Designing a Minibinder Against a DUF2508 Family Protein

The target was a DUF2508 family protein from Clostridium, possibly one domain of a longer chain. The binder was a minibinder, a small helical protein with one short strand that engaged the target. Every structure and every verdict on binding given here came from computation; nothing was measured in a laboratory.

Target sequence: MDRKKVIEMICDYNKYDEEQKQIINYLEEARVEWENARICFQFVSDPKLIDLVIYKEDEAKAKYVYFLSLAKEKGIKLDATLMVE
Starting binder sequence: SNKSVELNISLEEIFNMSPLELMIPIIQKMLKEAGYSDELIDIVKEIGDELIEEGDYSDEDAIETLDEVLEILEENGVVTTILKKMKDVLFQ

In silico complex, binder last:
Amino acid sequence: MDRKKVIEMICDYNKYDEEQKQIINYLEEARVEWENARICFQFVSDPKLIDLVIYKEDEAKAKYVYFLSLAKEKGIKLDATLMVE
Amino acid sequence: SNKSVELNISLEEIFNMSPLELMIPIIQKMLKEAGYSDELIDIVKEIGDELIEEGDYSDEDAIETLDEVLEILEENGVVTTILKKMKDVLFQ
């Protein structure tokens, strides 16, 4: 699961400037952290670790929401093109 | 000759949607802009919606559904190379 790779497949990723690439990287990182925390919750049996996983999920979600908002504010657009025959 | 299709897809859609929920609209947009029939586009939508509406499906179920869609596309002359790569990336 790698949404950055999907962007690279459908867009010219090198058109993005350094700031835009960094925002996309932070989005991917936050999304992966959020997904991992949700998965980890399914397997945690120690009640003391449940609190830790909840905090990690909340942190990752907050980062994701922030960086998504920042990407919209900075006008990051996808000029996506796919080849069809 | 090869055709290229412009996709109007947002950054939010790429990051928020499940792999199945992401790929079905991408396929529909590709087919529409490439001039394939509405019947083919509707078939793709119906196959995807059947599983999405159940709401409780595994990654294996989603892969099987996408493989069914890709087979139908190939039977209708659609080159699916990039879609197969996208499926692999989304489910790795």

The target's site combined helices with a strand, running from Asp79 to Glu85. That strand was mostly nonpolar in the middle, with an acidic residue at each end. The helices added nonpolar residues such as Ile7, Met9, Leu27 and Leu68, along with charged ones such as Arg3, Lys5, Glu28, Arg31 and Lys72.

In the starting model, the binder's first strand paired with the target strand through backbone hydrogen bonds: Lys3 with Val84, Val5 with Leu82, and Leu7 with Ala80. The binder's first helix, including Leu11, Phe15 and Asn16, lay against the target's helices. Its last helix, including Ile82, Val89 and Leu90, met the start of the target chain. Each mutant below was made from the running best and compared with it.

1. The first mutant carried L22I, in the binder's second helix. The predicted effect was neutral, and the starting design remained the running best. Leu22 had made no steady contact with the target. Ile22 packed against target Arg3, but binder Leu90 lost its own packing on that same residue. One contact seems to have replaced the other, which would fit the flat result.

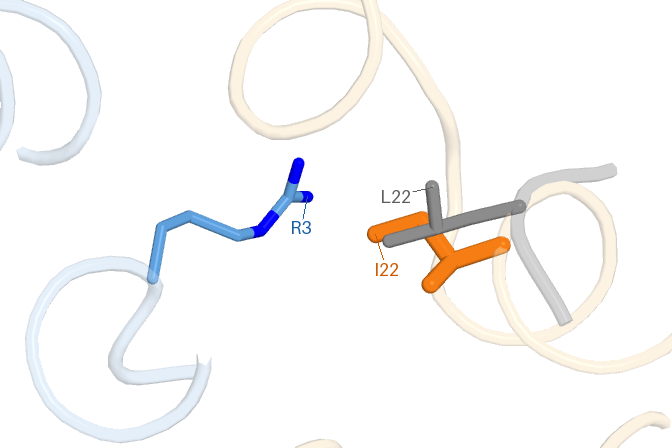
Close-up of L22I, with the old side chain in gray, the new one in orange and target Arg3 in blue. Throughout, dashed lines are the polar contacts of just the one model drawn; some don't hold up in repeat predictions, and the text doesn't count them.

2. Next came I9E, in the loop after the binder's first strand. This mutant was expected to be a far weaker binder, so the running best was unchanged. Ile9 had only light contact with target Ile10, Leu78 and Ala80. For Glu9 the modelling gave no dependable placement, so its new contacts cannot be described. A likely reason is that a negative charge was poorly suited to such nonpolar surroundings.

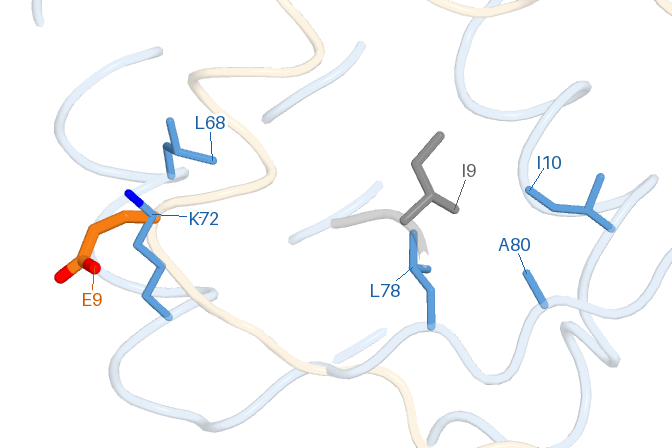
Close-up of I9E, the variant laid onto the earlier design's pose, with target Ile10, Leu68, Lys72, Leu78 and Ala80.

3. Two mutations came together here: L11R in the first helix and M30Q in the second. Together they were expected to reduce affinity severely, and the starting design was kept. Leu11 had packed on target Leu27 and Leu78, and Met30 on target Leu82 and Val84. The new complex could not be placed reliably. Both mutations put polar groups where nonpolar ones had met nonpolar partners, which probably hurt, though the share owed to each is unknown.

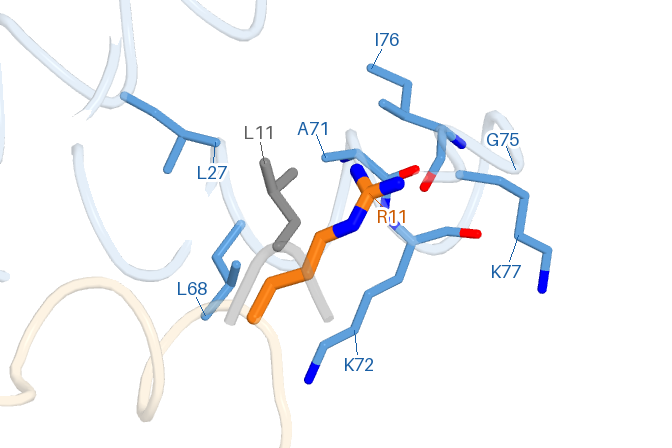
Close-up of L11R, the variant laid onto the earlier design's pose, with target Leu27, Leu68, Ala71, Lys72, Gly75, Ile76 and Lys77.

4. The mutation N16W fell near the end of the first helix. It was expected to hurt, and the running best stood. Asn16 had both hydrogen-bonded to and packed on target Tyr64. Trp16 still packed on Tyr64 and added target Trp34, but the hydrogen bond was gone. Nearby, Leu11 exchanged packing on Leu27 for packing on Leu68. The extra aromatic surface apparently did not repay the lost polar contact.

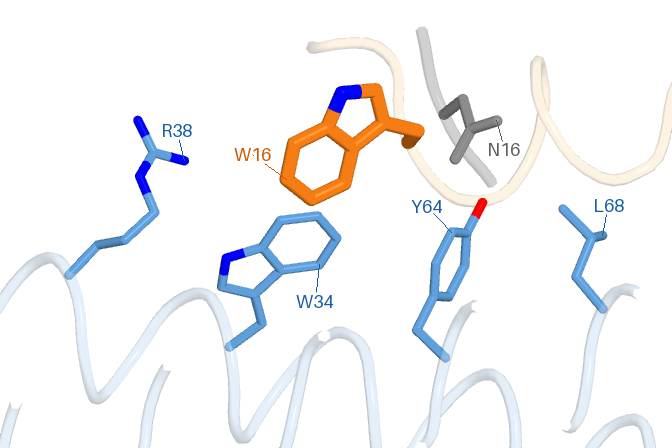
Close-up of N16W, with target Trp34, Arg38, Tyr64 and Leu68.

5. This mutant paired V79H, in the loop before the last helix, with K85E, within that helix. The predicted effect was positive, and the double mutant became the running best. His79 packed on target Glu85, as Val79 had. Residue 85 grazed target Met9 both before and after. Histidine can carry a positive charge, which may have suited the acidic Glu85, but the contacts listed barely changed and the two mutations were never separated.

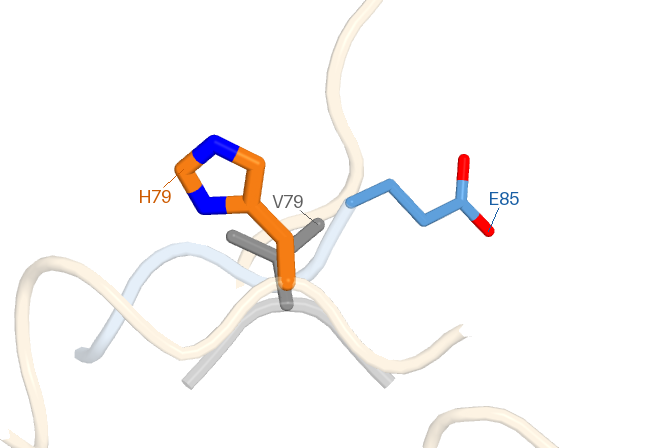
Close-up of V79H, with target Glu85.

6. Position 85 changed again, this time by E85Y. The mutant was expected to be a weaker binder, so the running best kept Glu85. Tyr85 packed properly on target Met9, which Glu85 had only brushed. At the same time, binder Ile82 lost its packing on Met9. The larger aromatic side chain may have displaced a neighbor rather than added to the interface.

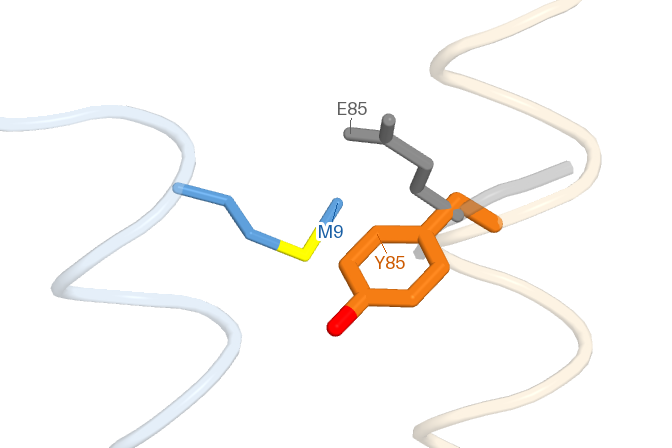
Close-up of E85Y, with target Met9.

7. F15I, in the first helix, was joined by V89L, in the last. The pair was expected to reduce affinity by a large margin, and the running best did not move. Phe15 had packed across target Arg3, Ile7, Leu27, Glu28, Arg31 and Tyr64, while Val89 had packed on Asp2 and Lys5. No trustworthy arrangement emerged for the mutant. Loss of the broad aromatic ring at position 15 is a plausible cause, but the pairing leaves V89L's part open.

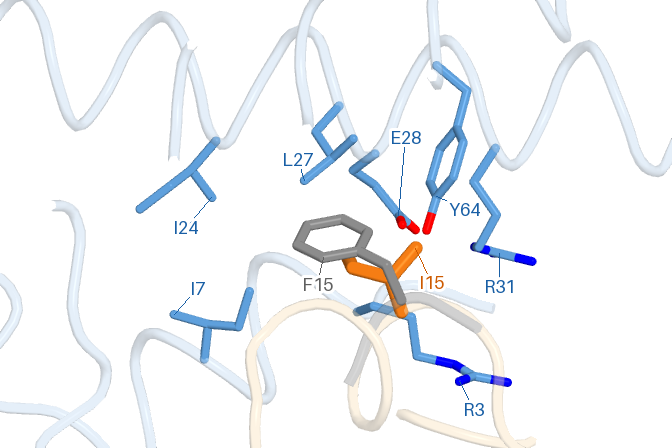
Close-up of F15I, with target Arg3, Ile7, Ile24, Leu27, Glu28, Arg31 and Tyr64.

8. Two phenylalanines arrived at once: V5F in the strand and M30F in the second helix. The predicted effect was negative, and the running best was retained. The strand pairing had slipped along the target: residue 5 now bonded through its backbone with Ala80 instead of Leu82, Lys3 with Leu82 instead of Val84, and Leu7 with Leu78 instead of Ala80. Phe30 kept Leu82, lost Val84 and gained Ile10. The added bulk may have favored this shift, but the mutations cannot be judged apart.

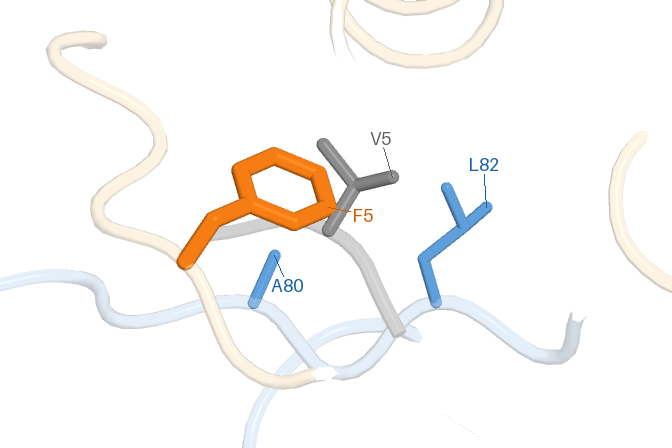
Close-up of V5F, the old binder laid onto the new pose, with target Ala80 and Leu82.

9. L90G replaced a leucine near the end of the last helix. This was expected to be a weaker binder, and Leu90 stayed in the running best. Leu90 had packed on target Arg3 and Val6; Gly90 did no more than graze Asp2. Glycine has no side chain beyond a hydrogen, so the simplest inference is that the nonpolar packing was missed.

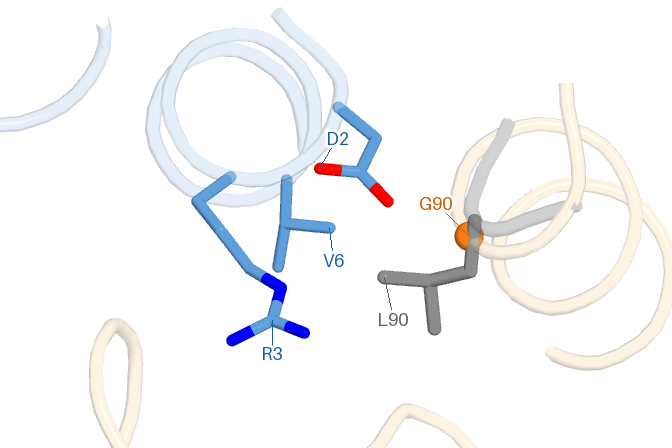
Close-up of L90G, with target Asp2, Arg3 and Val6.

10. The strand came up again with V5M, now a single mutation. It was expected to hurt, so Val5 was kept. Val5 had shared a backbone hydrogen bond with target Leu82 and packed on Val84. Met5 lost both, making only slight contact with Ala80 and Thr81, and binder Met30 no longer packed on Val84. The longer side chain was perhaps too large to sit here without disturbing the pairing.

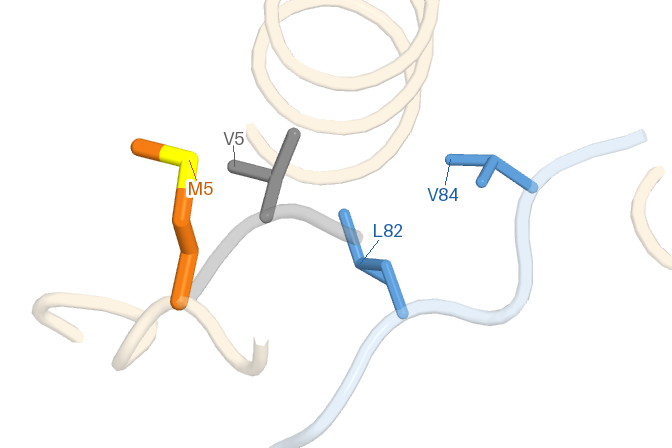
Close-up of V5M, with target Leu82 and Val84.

11. K3W, in the strand, was combined with V89Y, in the last helix. The mutant was expected to bind about as well as the running best, which therefore remained in place. Trp3 kept the backbone hydrogen bond with target Val84 and added packing on it. Tyr89 kept Lys5, gained Met9, and exchanged packing on Asp2 for a backbone hydrogen bond. Against that, Val5 lost its packing on Val84 and Ile14 its packing on Arg3. Gains and losses may have offset each other.

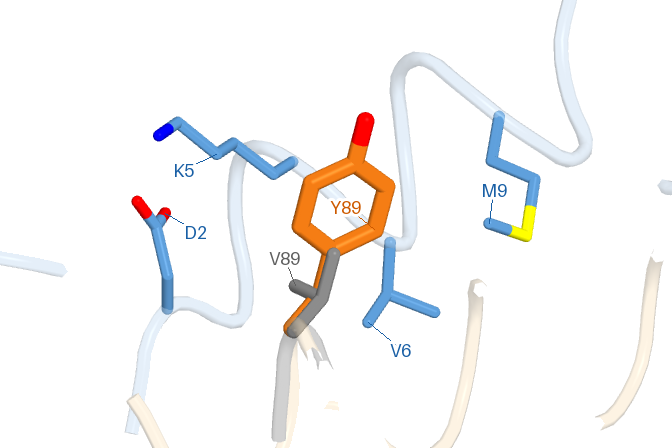
Close-up of V89Y, with target Asp2, Lys5, Val6 and Met9.

12. V5Y brought a third substitute to position 5. The predicted effect was negative, and the running best still carried valine. Tyr5 retained both the backbone hydrogen bond with target Leu82 and the packing on Val84. The one recorded loss was elsewhere, where Ile82 gave up Met9. These contacts explain little by themselves, although Phe, Met and Tyr are all larger than valine, so limited room is a reasonable guess.

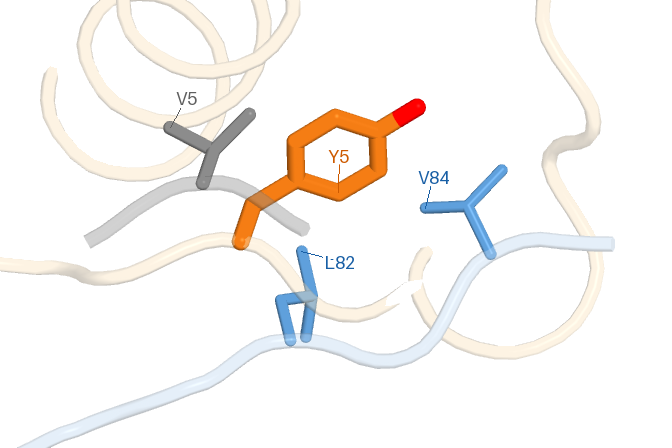
Close-up of V5Y, with target Leu82 and Val84.

13. N2H lay in the loop leading into the binder's strand. Affinity was expected to be essentially unchanged, and the running best was not replaced. Asn2 had lightly touched target Met83, Val84 and Glu85, whereas His2 packed more firmly on Met83. That local gain did not register in the overall prediction, and the contacts do not show why.

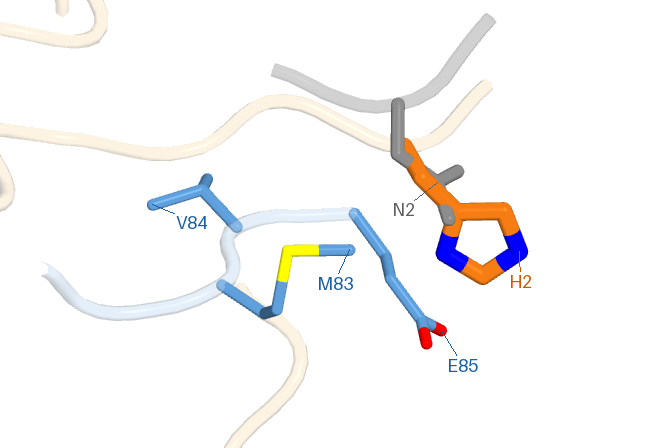
Close-up of N2H, with target Met83, Val84 and Glu85.

14. Two more phenylalanines came in together, P19F at the second helix and L90F in the last. This mutant was expected to be a much weaker binder, and the running best held. Phe90 kept target Val6 and gained Met1, but lost Arg3. Around it, Ile82 lost Met9 and Val89 lost Asp2. Phe19 had no steady contact, where Pro19 had only skimmed Arg3. A ring at position 90 may have been too bulky, but P19F could also have contributed.

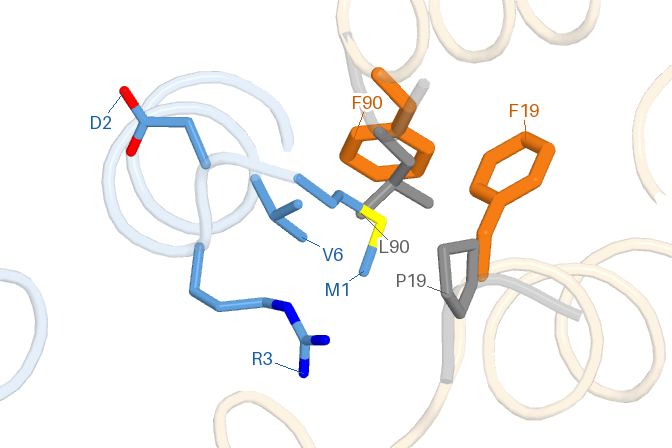
Close-up of L90F and P19F, with target Met1, Asp2, Arg3 and Val6.

15. L7A trimmed a side chain in the binder's strand. It was expected to help, and Ala7 entered the running best. Leu7 had packed on target Ile10, Ala80, Thr81 and Leu82; Ala7 lost all that packing but kept the backbone hydrogen bond with Ala80. Elsewhere, Lys3 gained a backbone hydrogen bond with Glu85 and packing on it, and Asn8 gained a hydrogen bond to Asp79. Leu11 lost Leu27, and Ile14 lost Arg3. The smaller side chain may have let the strand settle better, though this is only an inference.

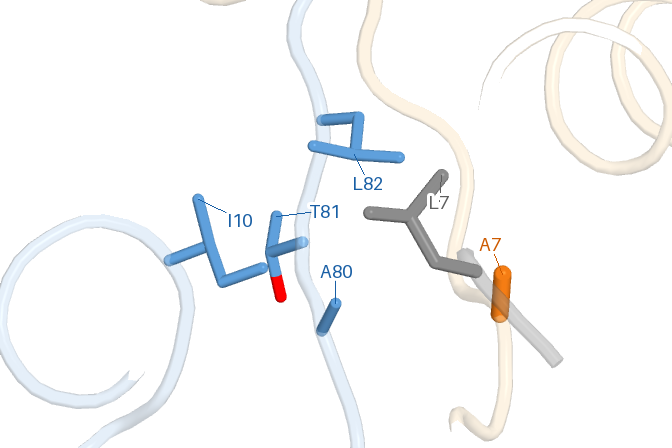
Close-up of L7A, with target Ile10, Ala80, Thr81 and Leu82.

16. S1N, at the very start of the binder, accompanied F15M, in the first helix. The pair was expected to be a far weaker binder, and the running best kept Phe15. Met15 still packed on target Arg3, Leu27, Glu28, Arg31 and Tyr64, losing only Ile7. Other losses included the Lys3 bond with Glu85, the Asn8 bond to Asp79 and the Ile9 backbone bond with Leu78. Residue 1 just touched Glu85 in both versions. As with F15I, an aromatic ring was lost, which may matter, but S1N clouds the comparison.

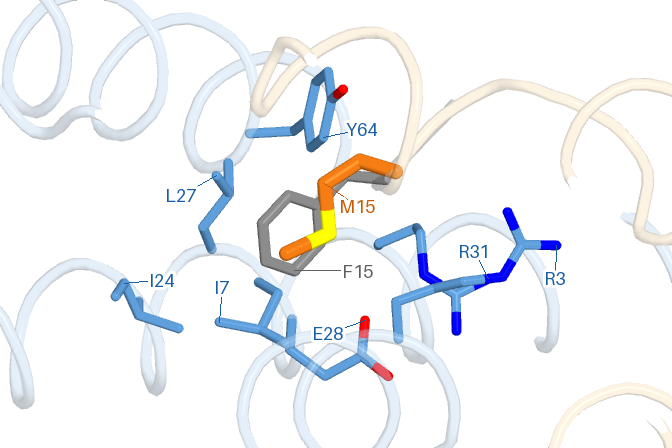
Close-up of F15M, with target Arg3, Ile7, Ile24, Leu27, Glu28, Arg31 and Tyr64.

17. E6T altered a strand residue beside position 7. No real change in affinity was expected, and the running best kept Glu6. Glu6 had made marginal contact with target Ala80 and Thr81; Thr6 packed on Asp79 instead. The mutation removed a negative charge near an aspartate, but the prediction showed no clear benefit.

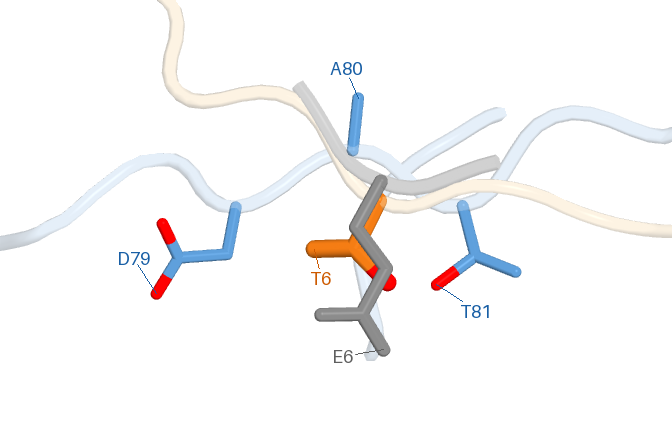
Close-up of E6T, with target Asp79, Ala80 and Thr81.

18. A7I returned a larger side chain to position 7. This mutant was expected to be a stronger binder, and it became the running best. Ile7 preserved the backbone hydrogen bond with target Ala80 and packed on Leu82, which Ala7 had not done. Ile9 lost its packing on Ala80. The regained nonpolar contact with Leu82 probably helped.

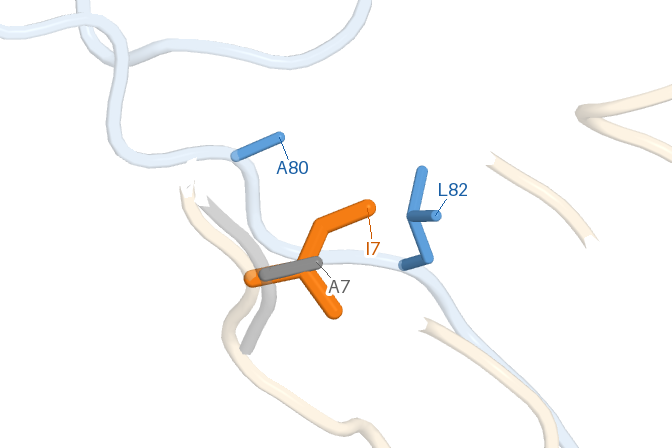
Close-up of A7I, with target Ala80 and Leu82.

That last mutant was the overall best. It differed from the starting design by L7I, V79H and K85E, and was expected to be a far stronger binder than the start.

Final binder sequence: SNKSVEINISLEEIFNMSPLELMIPIIQKMLKEAGYSDELIDIVKEIGDELIEEGDYSDEDAIETLDEVLEILEENGVHTTILKEMKDVLFQ

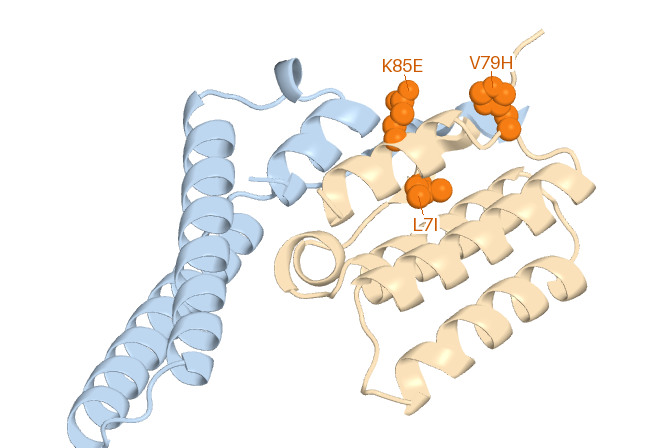
The whole final complex, with the target in pale blue, the binder in pale orange, and the side chains that differ from the start as orange spheres.

What, then, did this target want from a binder? The predictions favored a strand that pairs by its backbone with target residues Ala80 to Glu85. Within it, position 5 favored compact valine over Phe, Met or Tyr, although Phe was tested only alongside M30F. Position 7 favored isoleucine over alanine, and alanine over leucine, so shape seemed to matter as well as nonpolar character.

In the loop that follows, position 9 favored a nonpolar residue and did not tolerate glutamate. On the first helix, Phe15 looked like a central anchor among Arg3, Ile7, Leu27, Glu28, Arg31 and Tyr64. Both replacements were predicted to be much weaker, though each came with a second mutation. Asn16 was favored, perhaps for its polar contact with Tyr64. Leu11 and Met30 faced nonpolar partners, and polar replacements are best avoided there, with the caution that they were tested only together.

On the last helix, Leu90 was favored, probably for packing on Arg3 and Val6: glycine was predicted to be worse, as was phenylalanine in company with P19F. Histidine at 79, near Glu85, and glutamate at 85 were favored as a pair, and tyrosine at 85 was not. Positions 2, 6 and 22 tolerated the single changes tried, and K3W with V89Y was neutral as a pair, so these places offered less to gain.

In short, the predictions favor keeping the strand pairing intact, filling the nonpolar patches with side chains of suitable size, and holding Phe15 in place. They advise against putting charge into those patches, and against assuming that a larger side chain, or one more contact, will improve the predicted affinity.